A tryptophan set among acidic side chains marked one end of the site on baculoviral IAP repeat-containing protein 5 (survivin). From there the site ran past a short strand to a helical face bearing phenylalanines and methionines. Every complex described here was modelled, and every outcome was predicted rather than measured.

Target sequence: MKVEDIDMTEEEKMFRYNLPEHRLASFNKWPFTSNCTCTPEKMAAAGFYHCPTDQAPDLVKCFVCCKELEGWEPDDDPWKEHESHSASCPFLAHGDSCTMAEFFKTECTRQTIRIMKSAESKIAEFEKFAVDAREELENLVQMNN

Starting minibinder, 63 residues: PRSADDGDSPDEHRRRDDLAQGLFEAFAYSPEGKAYMRRFLARYPDFIEKRYQWDDELEDILQ

Modelled complex:
């Protein structure tokens, strides 16, 4: 299996969120439909896509900085909440209306953050594996006593 | 709303921002970065025509 095939599939999916219409399309099961500021249109305009779970039906994530937010209230302003929770995100400097140089800066930041978070996740997975392996050894020693 | 991710410390957030800025500067002005940007523009011409303006900063980078 080629690493390029796996990475290109995930990268193509995440890359499509550069287009606000693709982010907007992710909100088809969004729970706030009327009498609210946190509309799908404003969520998408703020850089979020909808990634719900059973425990968090209103979970959203920024396609650039990867900040995850949940527990939305109807009068929340998606742009202001993005600023409040992730002030350094480069998407906040220009939104979907940017120059090509701004786009490449944001794309470089998106790729850097993606790589860093993937590395952090793999380090955490390795640490969990090491803890589990030590516990398994301890259990085997106790059983042989 | 509240954060749902693992949460970044202020130091981790700053480190990622510093890394991203440094990587952009080193990458954009490198031969490899310029080649990447040219391939991107050839692959996605609709971004130029529909979404983004060519600007002097990009021209300086591609020189």
């Amino acid at each position: 299996m080629k690493v390029e095939d796996i990475d290109m599939t995930e990268e193509e999916k995440m890359f499509r969120y550069n287009l606000p219409e693709h982010r907007l399309a992710s909100f088809n099961k969004w729970p706030f439909t009327s009498n609210c500021t946190c509309t799908p249109e404003k969520m998408a305009a703020a850089g979020f896509y909808h990634c719900p779970t059973d425990q968090a039906p209103d979970l959203v994530k920024c396609f650039v900085c990867c900040k995850e937010l949940e527990g939305w209230e109807p009068d929340d302003d998606p742009w202001k909440e993005h600023e409040s929770h992730s002030a350094s995100c480069p998407f906040l400097a220009h939104g979907d209306s940017c120059t090509m140089a701004e786009f490449f800066k944001t794309e470089c930041t998106r790729q850097t953050i993606r790589i860093m978070k993937s590395a952090e996740s793999k380090i955490a997975e390795f640490e969990k594996f090491a803890v589990d392996a030590r516990e398994e050894l301890e259990n085997l020693v106790q059983m042989n006593n | 709303p509240r954060s749902a991710d693992d949460g970044d410390s202020p130091d981790e957030h700053r480190r990622r921002d510093d890394l991203a800025q440094g990587l952009f500067e080193a990458f954009a002005y490198s031969p490899e970065g310029k080649a990447y940007m040219r391939r991107f523009l050839a692959r996605y011409p609709d971004f130029i025509e529909k979404r983004y303006q060519w600007d002097d900063e990009l021209e300086d980078i591609l020189q």

The start served as the first working design, and each new design was compared with the working design of the moment.

The first design paired P1R with L58V and came out behind in the prediction. The binder's P1 had nestled against target L69, W72, D76 and E81, its backbone hydrogen-bonded to H85, while binder L58 had rested on target M100 and F104. The variant could not be placed reliably, and the two effects could not be separated.

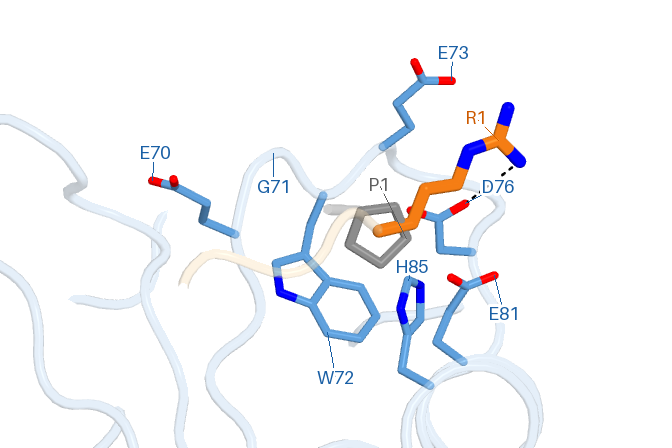
P1R near target W72, D76, E81 and H85, with the old side chain gray, the new one orange and target residues blue. These views use one predicted model apiece and draw its polar contacts as dashes; the text goes by what most predictions agree on, which may be fewer bonds.

With Y36I, predicted affinity fell. The tyrosine, on the binder's second helix, had only grazed target F104 and E107. No dependable model of the variant emerged, though a shorter, branched side chain would plausibly reach that surface even less well.

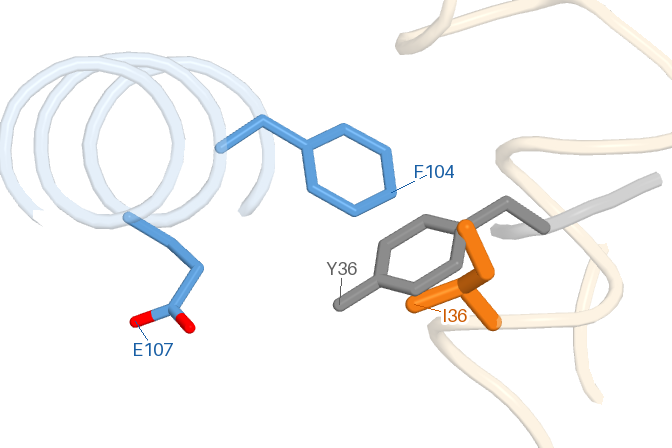
Y36I beside target F104 and E107.

D55W and E57W together were disfavored by the calculation. The binder's loop residue D55 had touched and hydrogen-bonded to target T99, and its E57, on the fourth helix, had lain against target A101. Where the bulky indoles would sit remained uncertain.

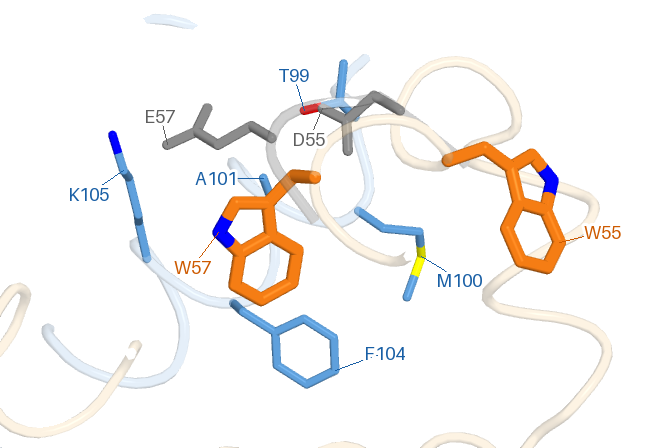
D55W and E57W laid onto the earlier design's pose, near target T99, A101 and K105.

H13Y with L58F left predicted affinity about level. On the binder's first helix, tyrosine traded histidine's hydrogen bond to target S88 for one to the C89 backbone, and touched C65, S88 and C89. Binder F58 met target M100 and F104 as leucine had. Neither swap was kept.

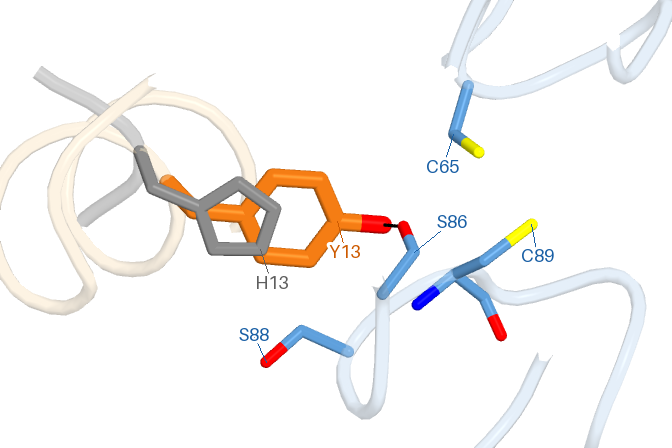
H13Y among target C65, S88 and C89.

Y36W came out ahead in the prediction. Where tyrosine had only brushed the target, tryptophan packed against its F104 and C108. The larger ring probably closed a gap over this nonpolar patch, consistent with the poorer showing of isoleucine. Although binder L23 lost touch with target T112, this became the working design.

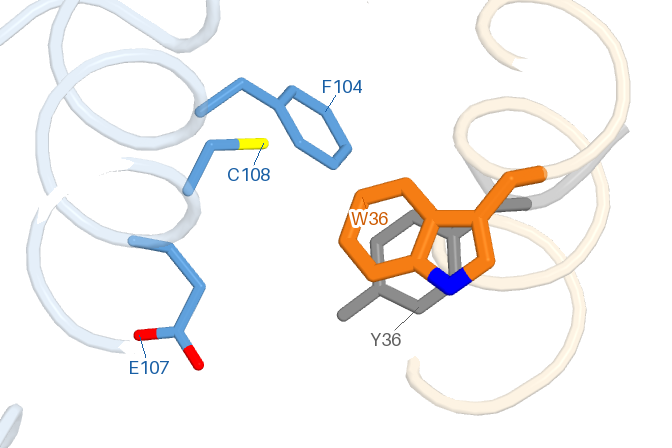
Y36W beside target F104, E107 and C108.

D55A was expected to hurt. Alanine gave up the hydrogen bond and packing with target T99 and found no lasting partner. Other contacts shifted both ways: binder W54 reached target C98 and T99, for instance, while binder I48 left target M100. This single swap suggested that a short hydrogen-bond acceptor suited the spot beside the threonine.

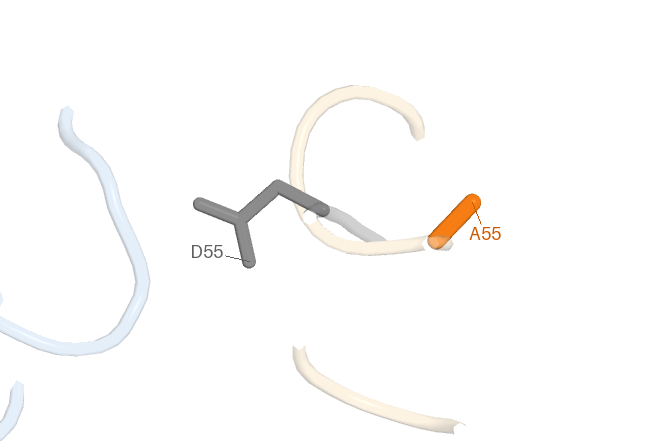
D55A with the old binder laid onto the new pose and no target residue near enough to draw.

The calculation was indifferent to S3N. In the binder's N-terminal loop, asparagine hydrogen-bonded to target K67 and H85 just as serine had, so either small polar side chain appeared adequate. Serine stayed.

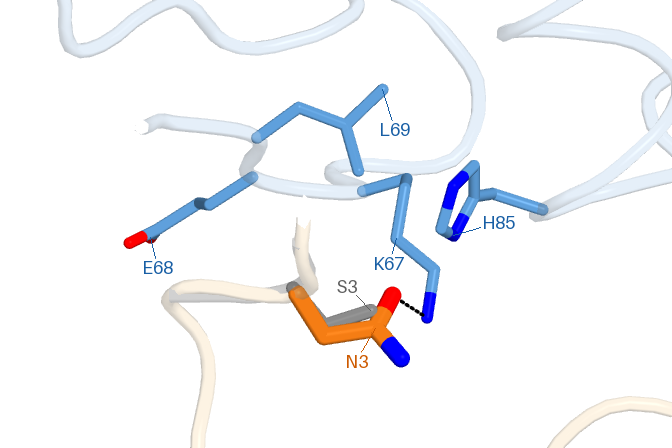
S3N near target K67 and H85.

Predicted affinity fell sharply with P1F. Proline's seat beside target L69 and W72 gave way to no trustworthy arrangement. Since phenylalanine is also nonpolar, the pocket seemed to need proline's compact shape more than hydrophobic bulk.

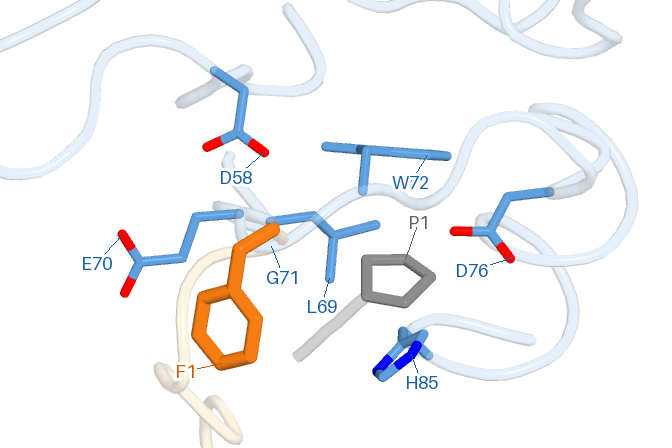
P1F laid onto the earlier design's pose, among target L69, W72, D76 and H85.

A design carrying I48N and R51A came out behind in the prediction. From the binder's third helix, I48 had covered target M100 and F103, while binder R51 had leaned on target L19 and formed a salt bridge with E21. Losing either the nonpolar surface or the charge could have mattered, but the model was too uncertain to say.

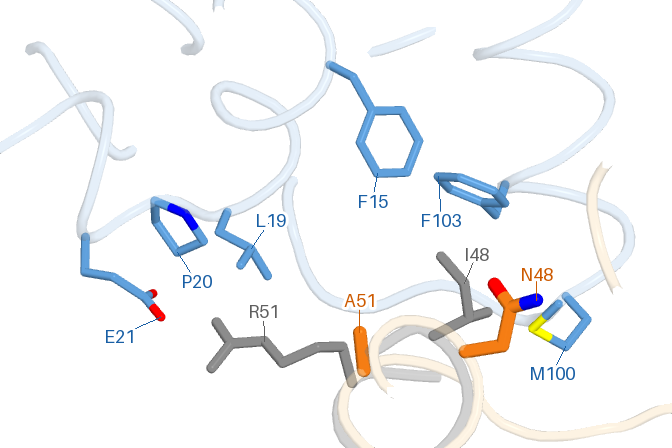
I48N and R51A near target L19, E21, M100 and F103.

The calculation disfavored A4Y combined with D55H. Binder A4 had lain against target E68 and E70, pairing backbone to backbone with E68, and binder D55 had held target T99. The variant had no reliable placement, and the loss of the aspartate left the tyrosine's own effect unknown.

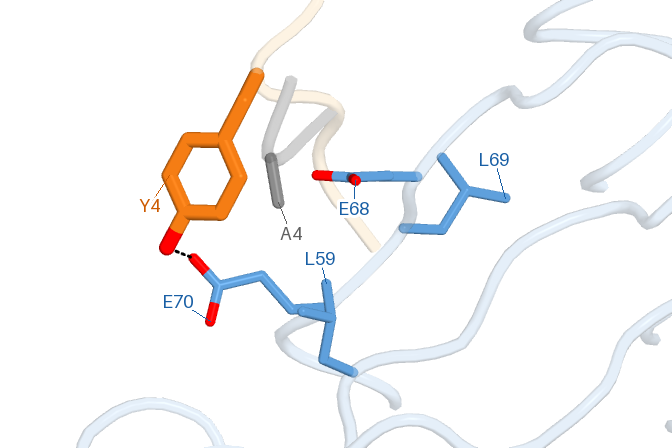
A4Y beside target L59, E68 and E70.

P1N lowered predicted affinity. Proline's contacts around target W72 had no clear counterpart in the uncertain model that resulted. Asparagine is fairly small, so modest size alone apparently could not stand in for the rigid ring.

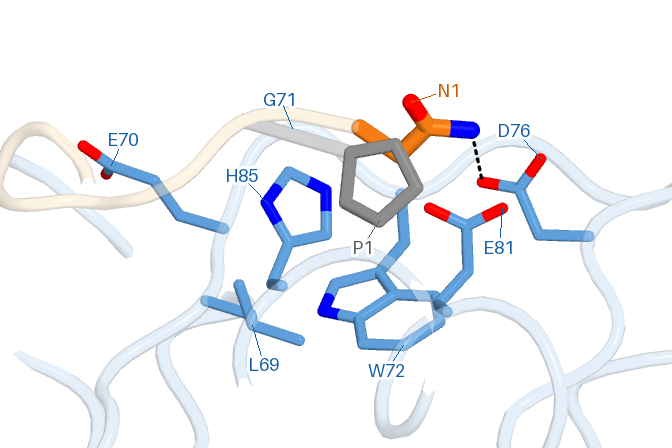
P1N among target L69, W72, D76 and E81.

L19W with D55L came out far behind in the prediction. The binder's L19, on its first helix, had touched target M116, and its D55 had made a hydrogen bond to target T99 that a leucine side chain cannot make. Without a credible model of the complex, the size of the drop went unexplained.

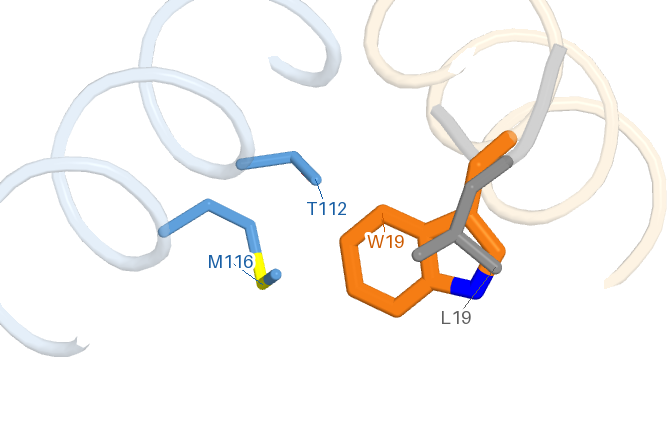
L19W near target T112 and M116.

R51Y was expected to hurt. Tyrosine still rested on target L19, but the salt bridge to target E21 became an ordinary hydrogen bond. Binder H13 gained a contact with target K67 elsewhere. A positive charge facing the glutamate was probably what made arginine preferable.

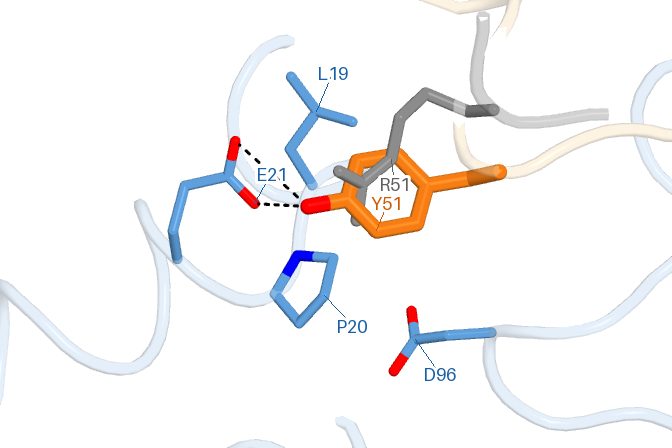
R51Y beside target L19 and E21.

Predicted affinity dropped when D8L was paired with F47Y. The binder's loop residue D8 had formed a salt bridge with target K117, albeit near the like-charged E120, whereas leucine held on to nothing. On the third helix, binder Y47 kept target L19 but lost F15. Either loss could have been responsible.

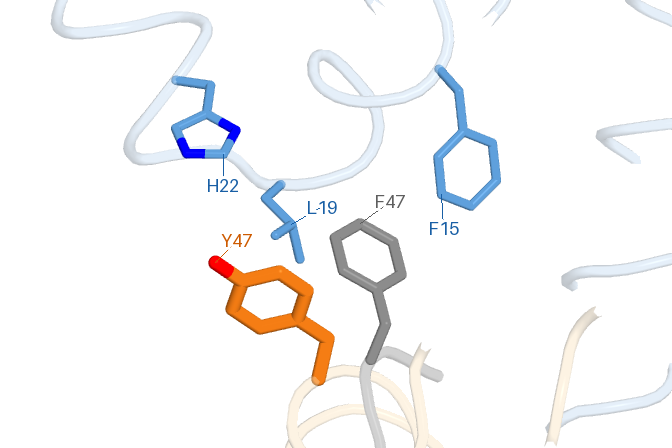
F47Y near target F15, L19 and H22.

L19F made little difference to the prediction. Phenylalanine lay on target M116 as leucine had, so the ring found no additional partner. New contacts from binder H13 to target C65 and K67 brought no net benefit, and leucine was retained.

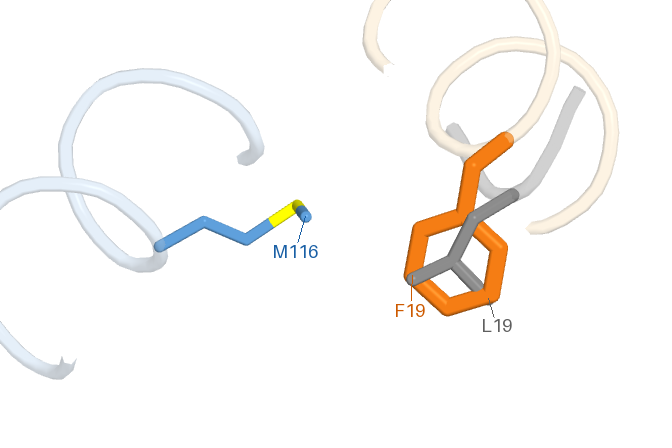
L19F beside target M116.

With F24W and F40M, predicted affinity rose sharply. On the binder's first helix, W24 met the same target residues as phenylalanine had: F104, K105 and C108. On its second, M40 kept target F15 and F104 but no longer touched F103. Binder D17 also moved its hydrogen bond from target S88 to S86. A broader ring and a more flexible chain may have fitted more snugly around target F104, but the contacts alone did not explain so large a gain, and neither swap was tested separately. Both entered the working design.

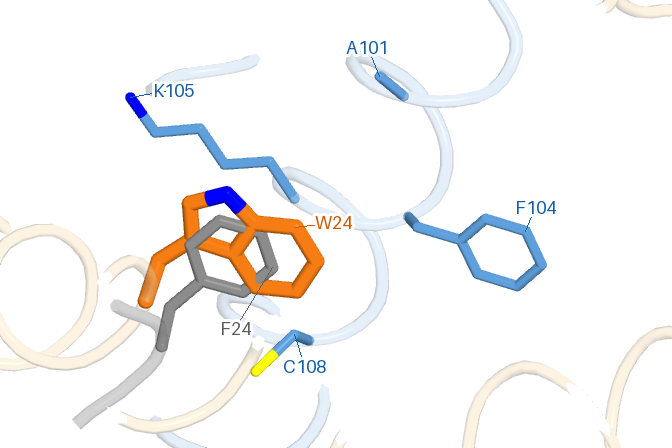
F24W beside target F104, K105 and C108.

D17H plus D55M was strongly disfavored by the calculation. On the binder's first helix, histidine lost the hydrogen bond to target S86 while touching C65, S88 and C89. Methionine abandoned the bonds to target T99 and the A101 backbone and settled on nothing else. That echoed D55A, though histidine's share of the drop could not be isolated.

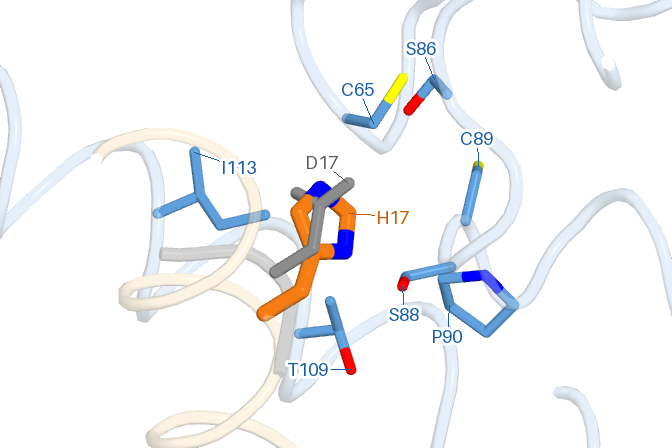
D17H among target C65, S86, S88 and C89.

D17V with M37I was expected to help. Valine remained against target S88 without aspartate's hydrogen bond to S86, and isoleucine, on the binder's second helix, took over methionine's contact with target F104. No new contact accounted for the gain, which belonged to the pair. Both swaps were carried forward.

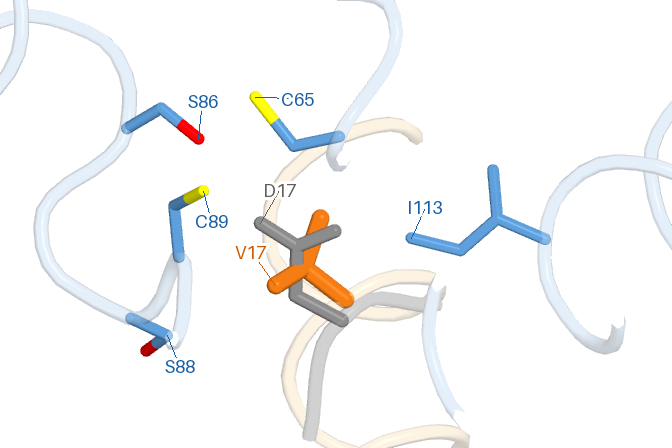
D17V near target S86 and S88.

I48M came out about even in the prediction. Methionine covered target M100, F103 and F104 just as isoleucine had, suggesting that either nonpolar chain suited the patch. A new salt bridge from binder R43 to target E12 gave no evident advantage, and the swap was set aside.

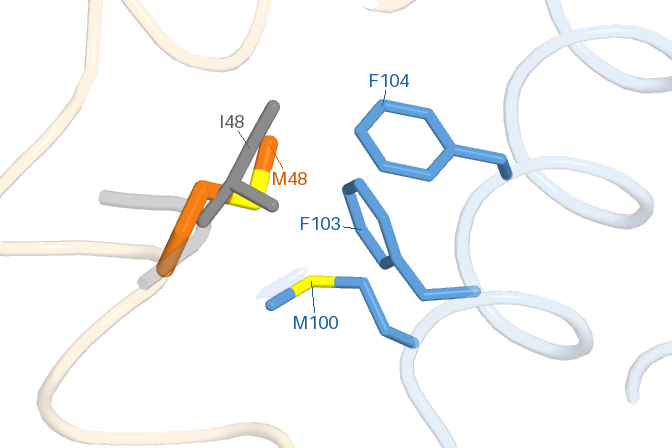
I48M against target M100, F103 and F104.

The best design overall carried D17V, F24W, Y36W, M37I and F40M. It came out far ahead of the start in the prediction, and its interface was modelled with confidence.

Final sequence: PRSADDGDSPDEHRRRVDLAQGLWEAFAYSPEGKAWIRRMLARYPDFIEKRYQWDDELEDILQ

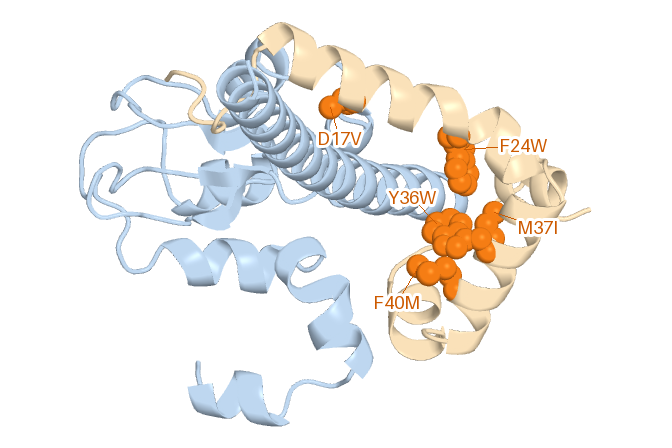
The whole final complex, with the target pale blue, the binder pale orange and side chains that differ from the start as orange spheres.

Taken together, the predictions favored a binder that placed an N-terminal proline beside target W72 and paired the following backbone with target E68 and E70. Around target F104 and C108, they favored a close-fitting nonpolar cover: tryptophan at binder position 36, W24 together with M40, and I37 as tested alongside V17. At the edges of that patch, they preferred aspartate at binder position 55 for target T99 and arginine at position 51 for target E21. There was latitude for serine or asparagine at binder position 3, leucine or phenylalanine at 19, and isoleucine or methionine at 48.

The changes to avoid, by these calculations, were replacing binder P1, D55 or R51 and shrinking position 36 to isoleucine. A polar residue at binder position 48, leucine at 8 and tyrosine at 47 also appeared in disfavored designs, but only in paired swaps, so the case against each was weaker.